# Nanobody recognition of an LpdD-like domain

The target is the LpdD-like chaperone-like domain-containing protein from Ammoniphilus oxalaticus.

Target sequence: MVFDVQKLGDDYVFVITGGKAHIGASATAYYYEDQLQVEGVALPRHKEWELARELALQAAEQLGVTVTVVMGIHVDQASREMIDSIIVFVRQEMNRQLVKVGNASS

Starting nanobody, numbered sequentially along the chain: DVQLVESGGGLVQPGGSLRLSCAASESTFADHSMAWYRQGPGEQRELVAVITIYGDISYADSVKGRFTISRDNAKNMVYLLMSNLRPEDTAVYYCNRGRREPWGQGTQVTVSS

The predicted pose of the binder on its target:
């Protein structure tokens, strides 16, 4: 599993990949009139969209800026247990990354 | 309407312990990650600890092993148990769900001999 983080001005892009890397979903979370919003693209794998949306909202709220999450995780013949473990890992790693980048100075 | 009330700060000697509390409105607390921040003299506000709605916890390196974050979803409360306090932990401590306004008044923690 790879978390790639790029700063774009004050904003962030997270690219989260595993297995055969690809683009499964993207989500951009942002503030409009003090309300947190999210928009994005979902390809056929709905779980990637739900997780990408969740993580973008979490990151944008935590960091107080616009955040895009691009997610592409593909494991051939993945069991339900493996899928659940990936979701848990990605949530935990995002939380770790948000603490790290949120405290980084320029 | 967002309301955040921090309490439990005080003056403590190095090596001491304190427990901070944060009362939040239901709309601020429910379905959101909660975090503690601190701001020392002449410093920027630093993220100290985060606890997500799933119970995942992460700490800044500077406090790992000494601080414990927890939440009580029934009471809309977040806590920070601080142990083995050091002079560099001196700061105003704030709770929030992220780095945006509004902020509470904070609670002062002073670690000095």
């Amino acid at each position: 599993m790879v978390f790639d983080v790029q700063k774009l001005g004050d904003d962030y892009v997270f690219v989260i990949t595993g297995g055969k890397a690809h683009i499964g979903a993207s989500a951009t979370a942002y503030y409009y009139e003090d309300q947190l919003q999210v928009e994005g693209v979902a390809l056929p794998r709905h779980k990637e969209w739900e997780l990408a949306r969740e993580l973008a909202l979490q990151a944008a709220e935590q960091l107080g800026v616009t955040v895009t999450v691009v997610m592409g995780i593909h494991v051939d013949q993945a069991s339900r247990e493996m899928i659940d473990s990936i979701i848990v890992f990605v949530r935990q790693e995002m939380n770790r990354q948000l603490v790290k980048v949120g405290n980084a100075s320029s | 309407d967002v309301q955040l009330v921090e309490s439990g700060g005080g003056l403590v000697q190095p090596g001491g312990s304190l427990r901070l509390s944060c009362a939040a409105s239901e709309s601020t607390f429910a379905d959101h990650s909660m975090a503690w921040y601190r701001q020392g003299p002449g410093e920027q506000r630093e993220l100290v600890a985060v606890i997500t709605i799933y119970g995942d916890i992460s700490y800044a390196d500077s406090v790992k092993g000494r601080f414990t974050i927890s939440r009580d979803n029934a009471k809309n409360m977040v806590y920070l148990l601080m142990s083995n306090l050091r002079p560099e932990d001196t700061a105003v401590y704030y709770c929030n769900r992220g780095r945006r306004e509004p902020w509470g008044q904070g609670t002062q923690v002073t670690v000095s001999s």

All structures and binding changes described here are computational predictions, and none has been confirmed by experiment.

## CDR2 and the target helices

Mutant 1 combines S33→K + Y54→F, and predicted affinity falls sharply. In the starting design, the incumbent, S33 of CDR1 grazes target Q58 and Q62, while Y54 of CDR2 lies against target E54 and R91 and hydrogen-bonds to them. Phenylalanine lacks the hydroxyl for those bonds, and lysine needs more room than serine. The mutant cannot be placed reliably, so either could be responsible.

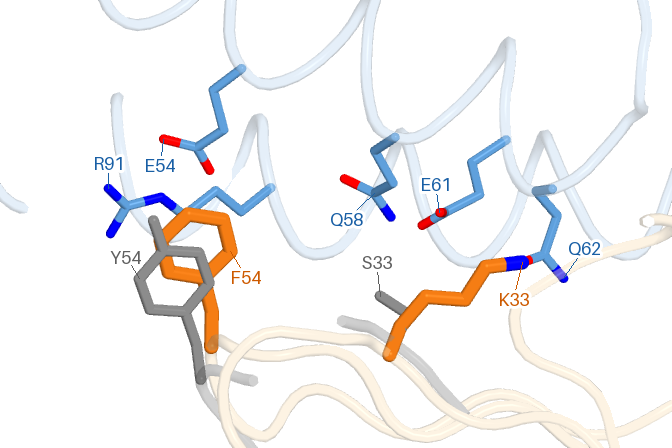
S33→K + Y54→F on the incumbent's pose near target E54, Q58, E61, Q62 and R91, with old side chains gray, new ones orange and target residues blue. Each close-up shows one of several predicted models, with close polar atoms joined by dashes; some don't hold up in repeat predictions, and the text doesn't count them.

Predicted affinity also falls steeply for mutant 2, Y54→F + R99→Q, which has no dependable binding geometry. R99 of CDR3 pairs its backbone with that of target Q62, rests on target L63, and hydrogen-bonds to target N103 and the G102 backbone. Shorter, neutral glutamine may not span that distance, though the hydroxyl at binder position 54 is missing too.

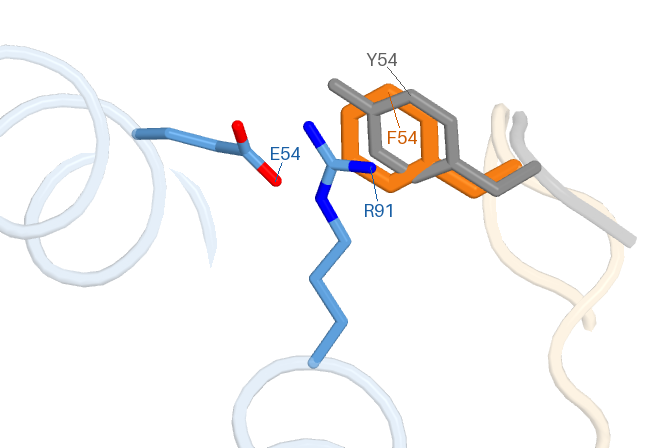
Y54→F, overlaid on the incumbent's pose, beside target E54 and R91.

With S58→A + E101→G, predicted affinity rises, and mutant 3 becomes the incumbent. S58 in CDR2 packs only against target N95, whereas alanine also meets target R96 and V99. A small nonpolar group plausibly suits this partly hydrophobic helix face. CDR3 position 101 has no lasting contact before or after, but an indirect contribution remains possible.

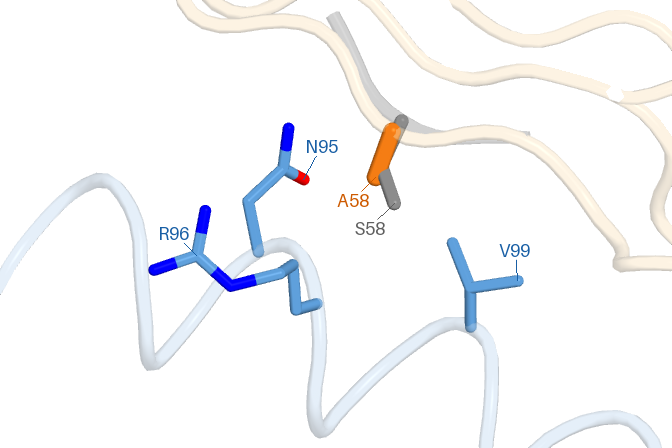
S58→A with target N95, R96 and V99.

Mutant 4 carries Y54→V + A58→K + Y59→F + G98→R. Predicted affinity falls far, and the binder's placement is uncertain. Valine lacks the ring and hydroxyl that engage target E54 and R91, and lysine brings bulk and positive charge near target R96. Binder Y59 only brushes target V99, and binder G98 skims target E61 and Q62, where arginine might not fit.

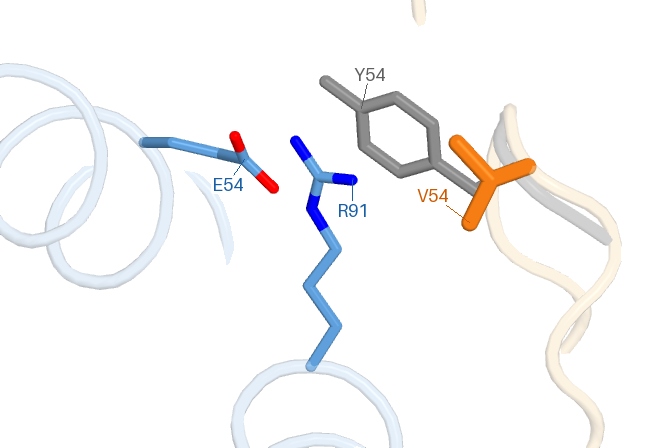
Y54→V superimposed on the incumbent's pose, with target E54 and R91.

V50→I + I57→N + A58→P + R99→H gives mutant 5 a large fall in predicted affinity and no trustworthy pose. Binder V50 and I57 touch the target only lightly, so the likelier liabilities are proline, which constrains the backbone facing target N95 and R96, and histidine, which lacks arginine's reach toward target G102.

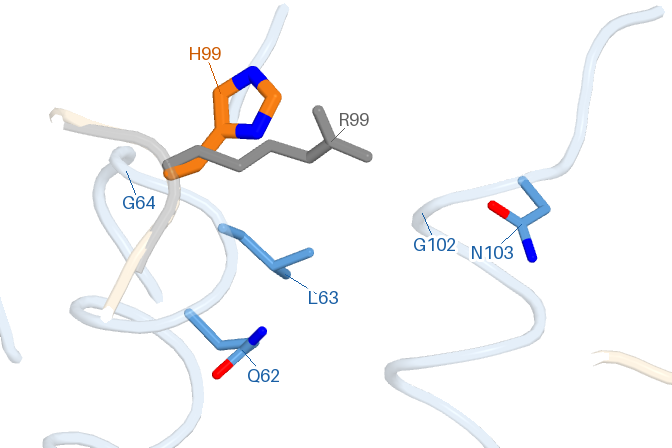
R99→H near target Q62, L63, G64, G102 and N103.

For mutant 6, S33→Y + Y54→F, predicted affinity falls. The new tyrosine packs against target Q58, E61 and Q62 and bonds to the Q62 backbone. Meanwhile binder H32 loses its packing on target E61, R99 its backbone link to target Q62, and R100 its packing on target G64. F54 still lies against target E54 and R91, without hydrogen bonds. Added contact in one place can evidently come with losses in others.

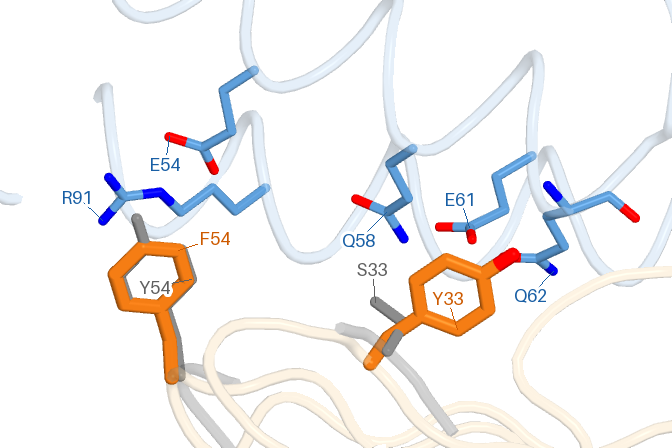
S33→Y + Y54→F among target E54, Q58, E61, Q62 and R91.

Mutant 7 has S33→Y + V50→I + Y54→W + D56→N, and its predicted affinity falls markedly. Y33 packs on target Q58, I50 on target N95 and V99, and N56 on target R91 and Q92. However, W54 keeps the tyrosine's packing without its hydrogen bonds, and N56 lacks the aspartate's bond to target Q92. Binder H32 also leaves target E61. New backbone bonds from binder I57 and R99 apparently do not compensate.

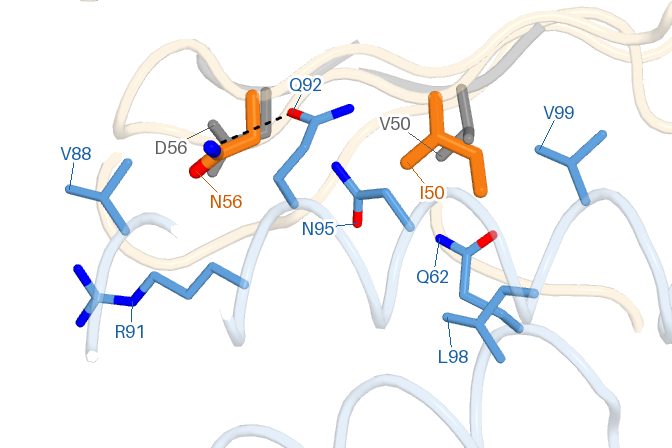
D56→N + V50→I with target Q62, V88, R91, Q92, N95, L98 and V99.

Predicted affinity holds roughly level in mutant 8, S33→N + V50→M, and the incumbent stays. Asparagine, like serine, scarcely reaches target Q58. Methionine turns a glancing contact into packing on target N95, L98 and V99, as suits a flexible hydrophobic chain. That gain may be offset by binder H32 releasing target E61 and A58 releasing target R96.

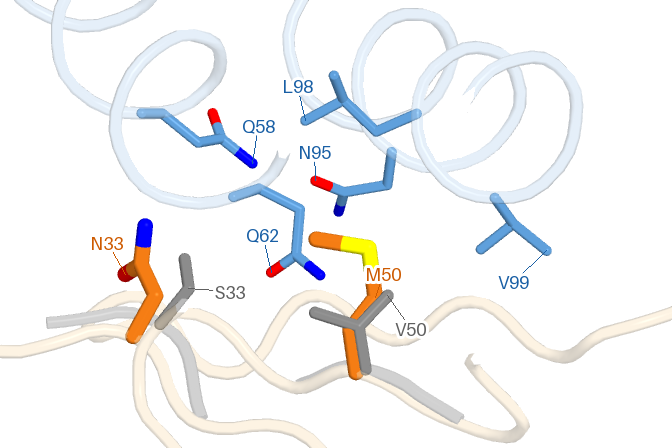
V50→M + S33→N near target Q58, Q62, N95, L98 and V99.

Mutant 9 introduces S33→N + T52→S + D56→Q + I57→K, and predicted affinity rises. D56 had engaged target Q92 and N95; the longer glutamine packs along target R91 and Q92 and hydrogen-bonds to the backbone of target V88 and Q92. K57 adds a bond to target Q92 through its own backbone. S52 has less contact with target N95 than threonine had, and N33 stays marginal. The bonding around positions 56 and 57 is a plausible, unproven source of the gain. All four replacements pass into the new incumbent.

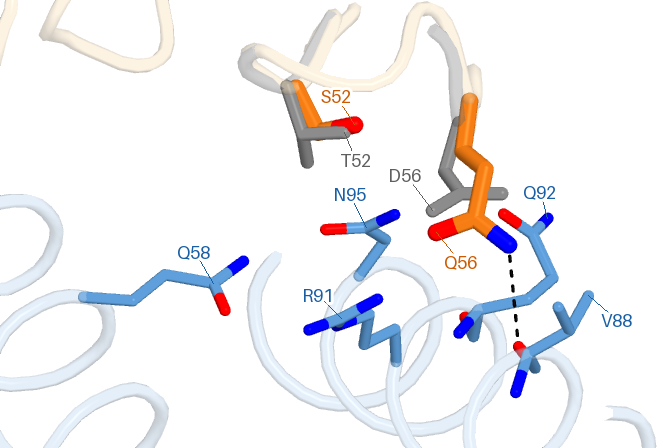
D56→Q + T52→S with target Q58, V88, R91, Q92 and N95.

Y54→D + Y59→F, in mutant 10, brings a steep fall in predicted affinity. Aspartate forms a salt bridge with target R91 but gives up the ring's packing and the bond to target E54, whose negative charge may repel it. Binder Q56 also stops packing on target R91. Position 59 remains at the fringe of target V99, which points toward position 54 as the main cause.

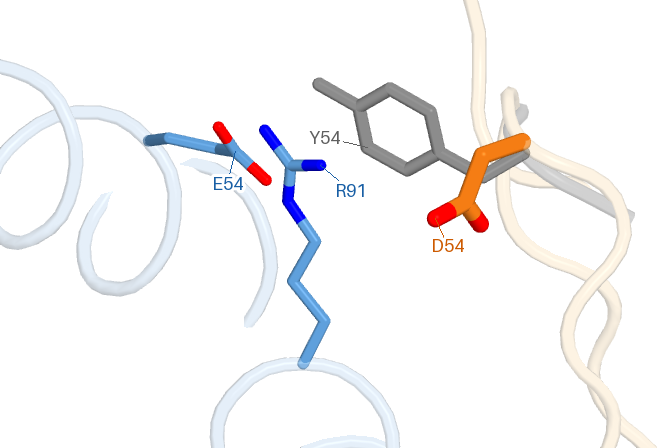
Y54→D with target E54 and R91.

In mutant 11, S52→G + A58→P, predicted affinity falls heavily. Proline retains packing on target N95 and R96 and adds target V99, while position 52 still only grazes target N95. Despite several new contacts nearby, hydrogen bonds vanish between binder Y54 and target E54, Q56 and target V88, and framework Y37 and target Q62. Altered backbone flexibility may have shifted CDR2.

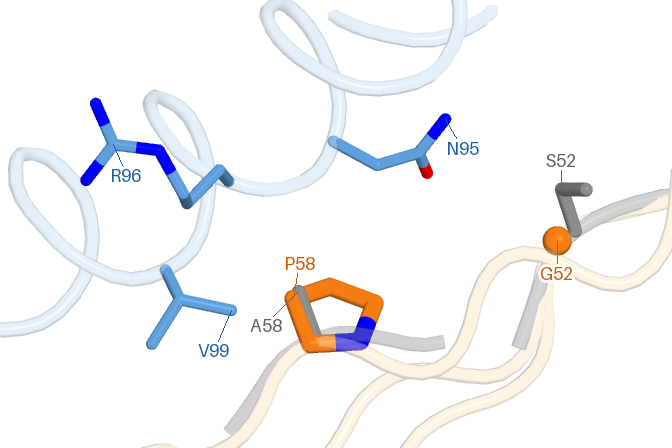
A58→P + S52→G beside target N95, R96 and V99.

Mutant 12, N33→D + S52→T + Y54→D + Q56→D, shows a large fall in predicted affinity, with no reliable complex. Binder positions 33 and 52 had little contact to lose. Short aspartates, however, probably cannot reproduce the ring's packing on target E54 and R91 or the glutamine's reach to target V88, and the added negative charge may clash with target E54.

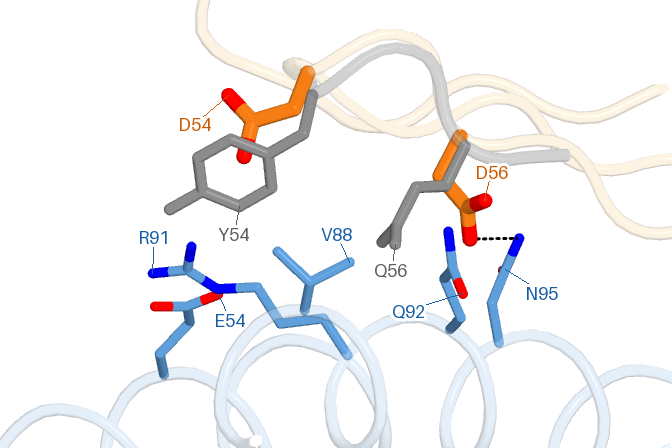
Q56→D + Y54→D with target E54, V88, R91, Q92 and N95.

## CDR3 and the region around target E61

Predicted affinity falls sharply with Y54→N + K57→Q + R97→K + R100→G, and mutant 13 docks differently. In the incumbent, CDR3's R97 forms a salt bridge with target E61, and R100 packs on target Y31 and G64 and bonds to the G64 backbone. N54, K97 and G100 keep no stable contact, and Q57 merely brushes target M82. With anchors in both loops replaced, retaining a positive charge at position 97 does not preserve the pose.

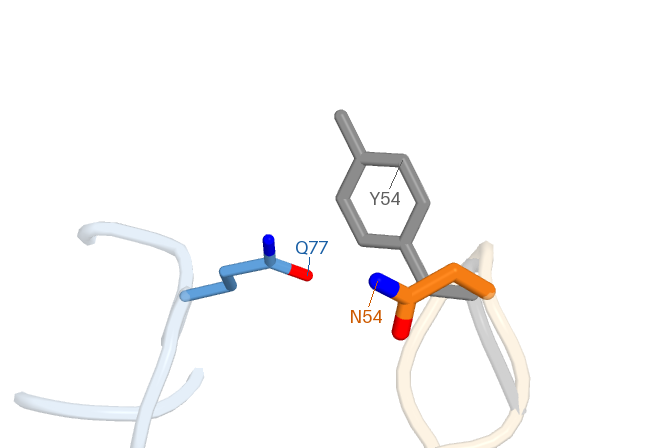
Y54→N near target Q77, with the incumbent laid onto the mutant's pose.

Mutant 14 bears N33→L + Q56→R + R97→Y + R99→Y. Its predicted affinity falls greatly, and no convincing pose emerges. Tyrosine cannot supply R97's salt bridge to target E61 and may not match R99's reach to target G102. Arginine at binder position 56 would sit beside the like-charged target R91. Leucine alters a position that hardly meets target Q58.

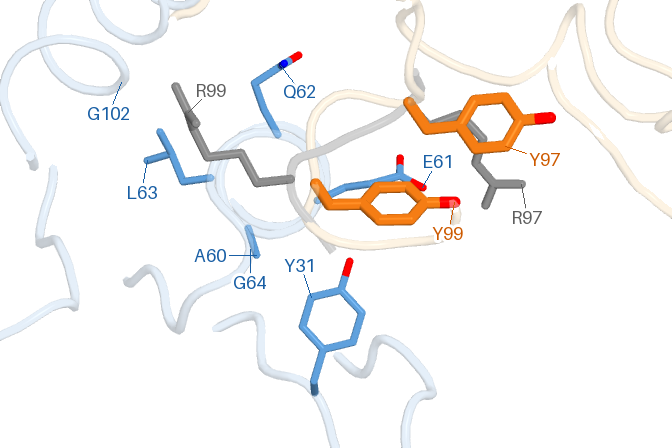
R97→Y + R99→Y on the incumbent's pose, with target Y31, A60, E61, Q62, L63, G64 and G102.

For Y54→Q + G98→D, mutant 15, the fall in predicted affinity is again large and the geometry unresolved. Glutamine can hydrogen-bond but offers target E54 and R91 no aromatic face. Aspartate puts negative charge near target E61 and removes a glycine that CDR3 may need for its shape.

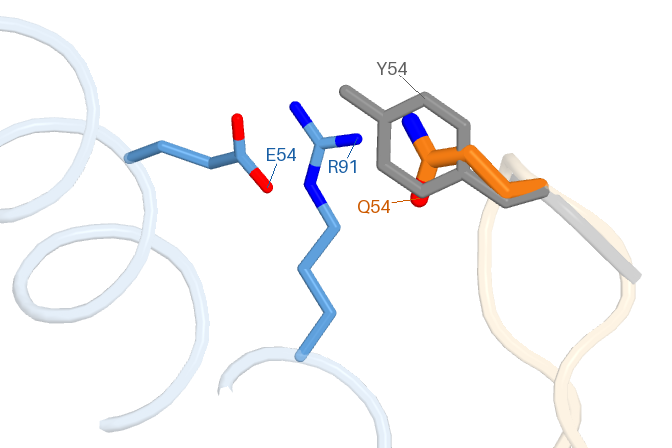
Y54→Q overlaid on the incumbent's pose, near target E54 and R91.

Mutant 16 makes V50→I + Y54→Q + Q56→Y + R100→P, and predicted affinity falls a long way. I50 adds target L98 to its packing on V99, and Q54 still bonds to target E54, though not R91. Y56 packs on target V88, R91 and Q92 but trades the glutamine's hydrogen bonds for a backbone bond to target N95. P100 loses target Y31, and neighboring R99 lets go of target Q62, L63 and G102, suggesting that proline distorts CDR3.

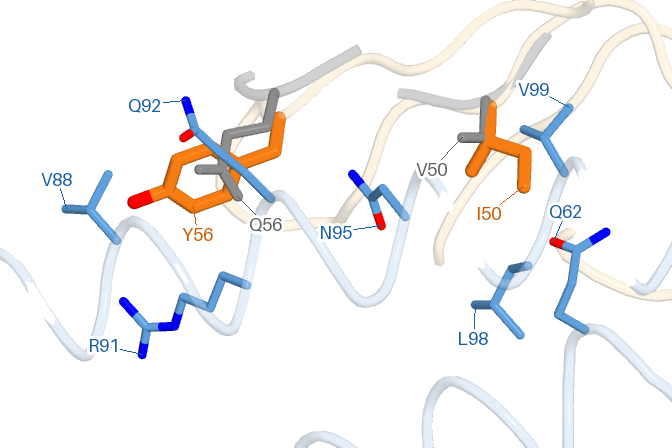
Q56→Y + V50→I with target Q62, V88, R91, Q92, N95, L98 and V99.

## The rim and the loop contacts

Predicted affinity rises for mutant 17, D31→L + G55→D, which takes over as incumbent. Neither position, in CDR1 and CDR2 respectively, has a persistent target contact before or after. The contacts therefore do not explain the gain; an effect on loop shape or charge distribution is conceivable.

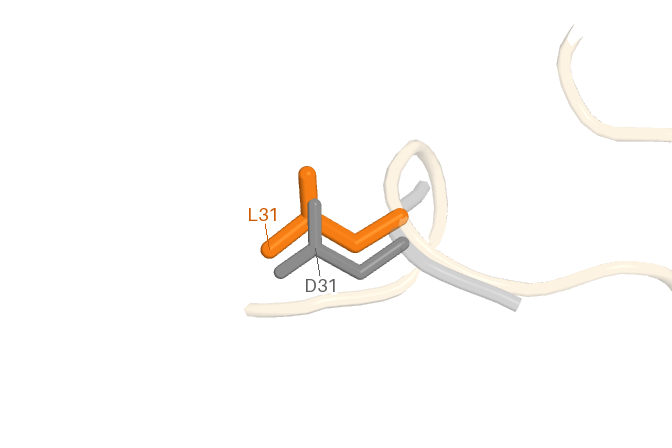
D31→L, with no target residue close enough to be drawn.

Mutant 18 pairs N33→S + Q56→D + K57→T + R99→K, and predicted affinity falls. D56 loses the glutamine's bonds to target V88 and Q92, and T57 loses the backbone bond to target Q92. K99 keeps target Q62 and L63 but no longer bonds to target G102. Position 33 stays marginal, and renewed contact between binder H32 and target E61 seems insufficient to make up the difference.

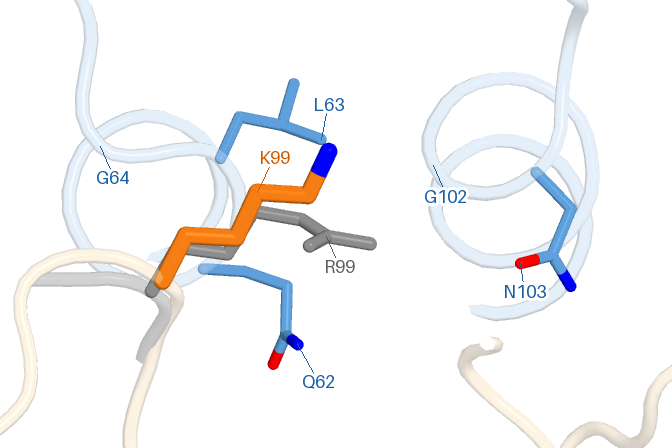
R99→K with target Q62, L63, G64, G102 and N103.

With S52→R + Y54→F + K57→N + R97→I, mutant 19 falls far in predicted affinity and cannot be positioned with confidence. It removes the hydroxyl that bonds to target E54 and R91 and the charge that pairs with target E61. Arginine may also crowd target N95, while the effect of N57 on the backbone bond to target Q92 is unknown.

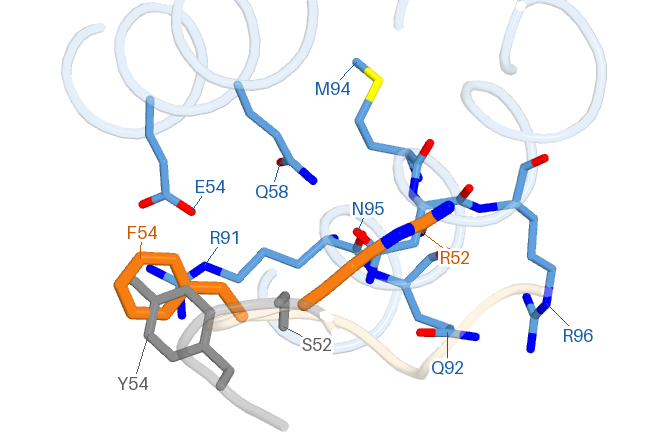
Y54→F + S52→R on the incumbent's pose, with target E54, Q58, R91, Q92, M94, N95 and R96.

## The interface as a whole

The best design is mutant 17, with a confidently modelled interface and a predicted affinity far above that of the start. It carries D31→L + S33→N + T52→S + G55→D + D56→Q + I57→K + S58→A + E101→G.

Final sequence: DVQLVESGGGLVQPGGSLRLSCAASESTFALHNMAWYRQGPGEQRELVAVISIYDQKAYADSVKGRFTISRDNAKNMVYLLMSNLRPEDTAVYYCNRGRRGPWGQGTQVTVSS

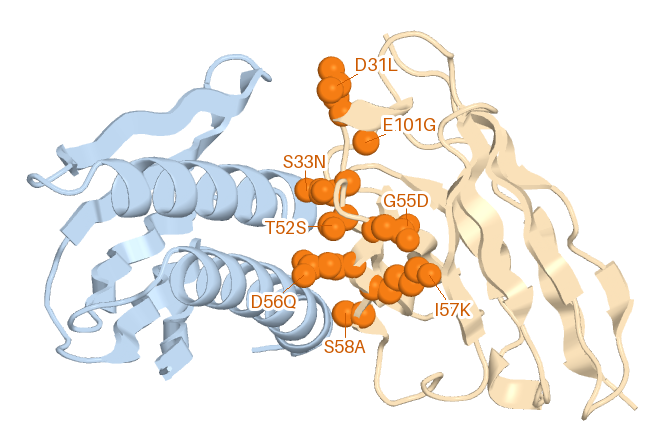
The final complex, with the target pale blue, the binder pale orange and side chains that differ from the start as orange spheres.

The predictions favor a binder that holds the target helices with CDR2 and the region around target E61 with CDR3. Because replacements always come in groups, each positional preference is an inference.

In CDR2, tyrosine at position 54 offers target E54 and R91 both a ring and a hydroxyl; every mutant that replaces it falls in predicted affinity. Position 56 favors glutamine, long and polar enough to bond along target V88, Q92 and N95, supported by the backbone of K57. Position 58 favors small, nonpolar alanine against target N95 and R96. Valine at position 50 and framework L47 cover target V99, while framework Y37 bonds to target Q62.

In CDR3, arginines are favored: R97 for target E61, R99 for target Q62, L63 and G102, and R100 for target Y31 and G64.

The predictions discourage replacing these anchors, putting proline at binder position 58 or 100, and adding bulk at position 33 or 98. Extra packing brings no predicted gain in the mutants that also give up hydrogen bonds to target E54, R91 or E61.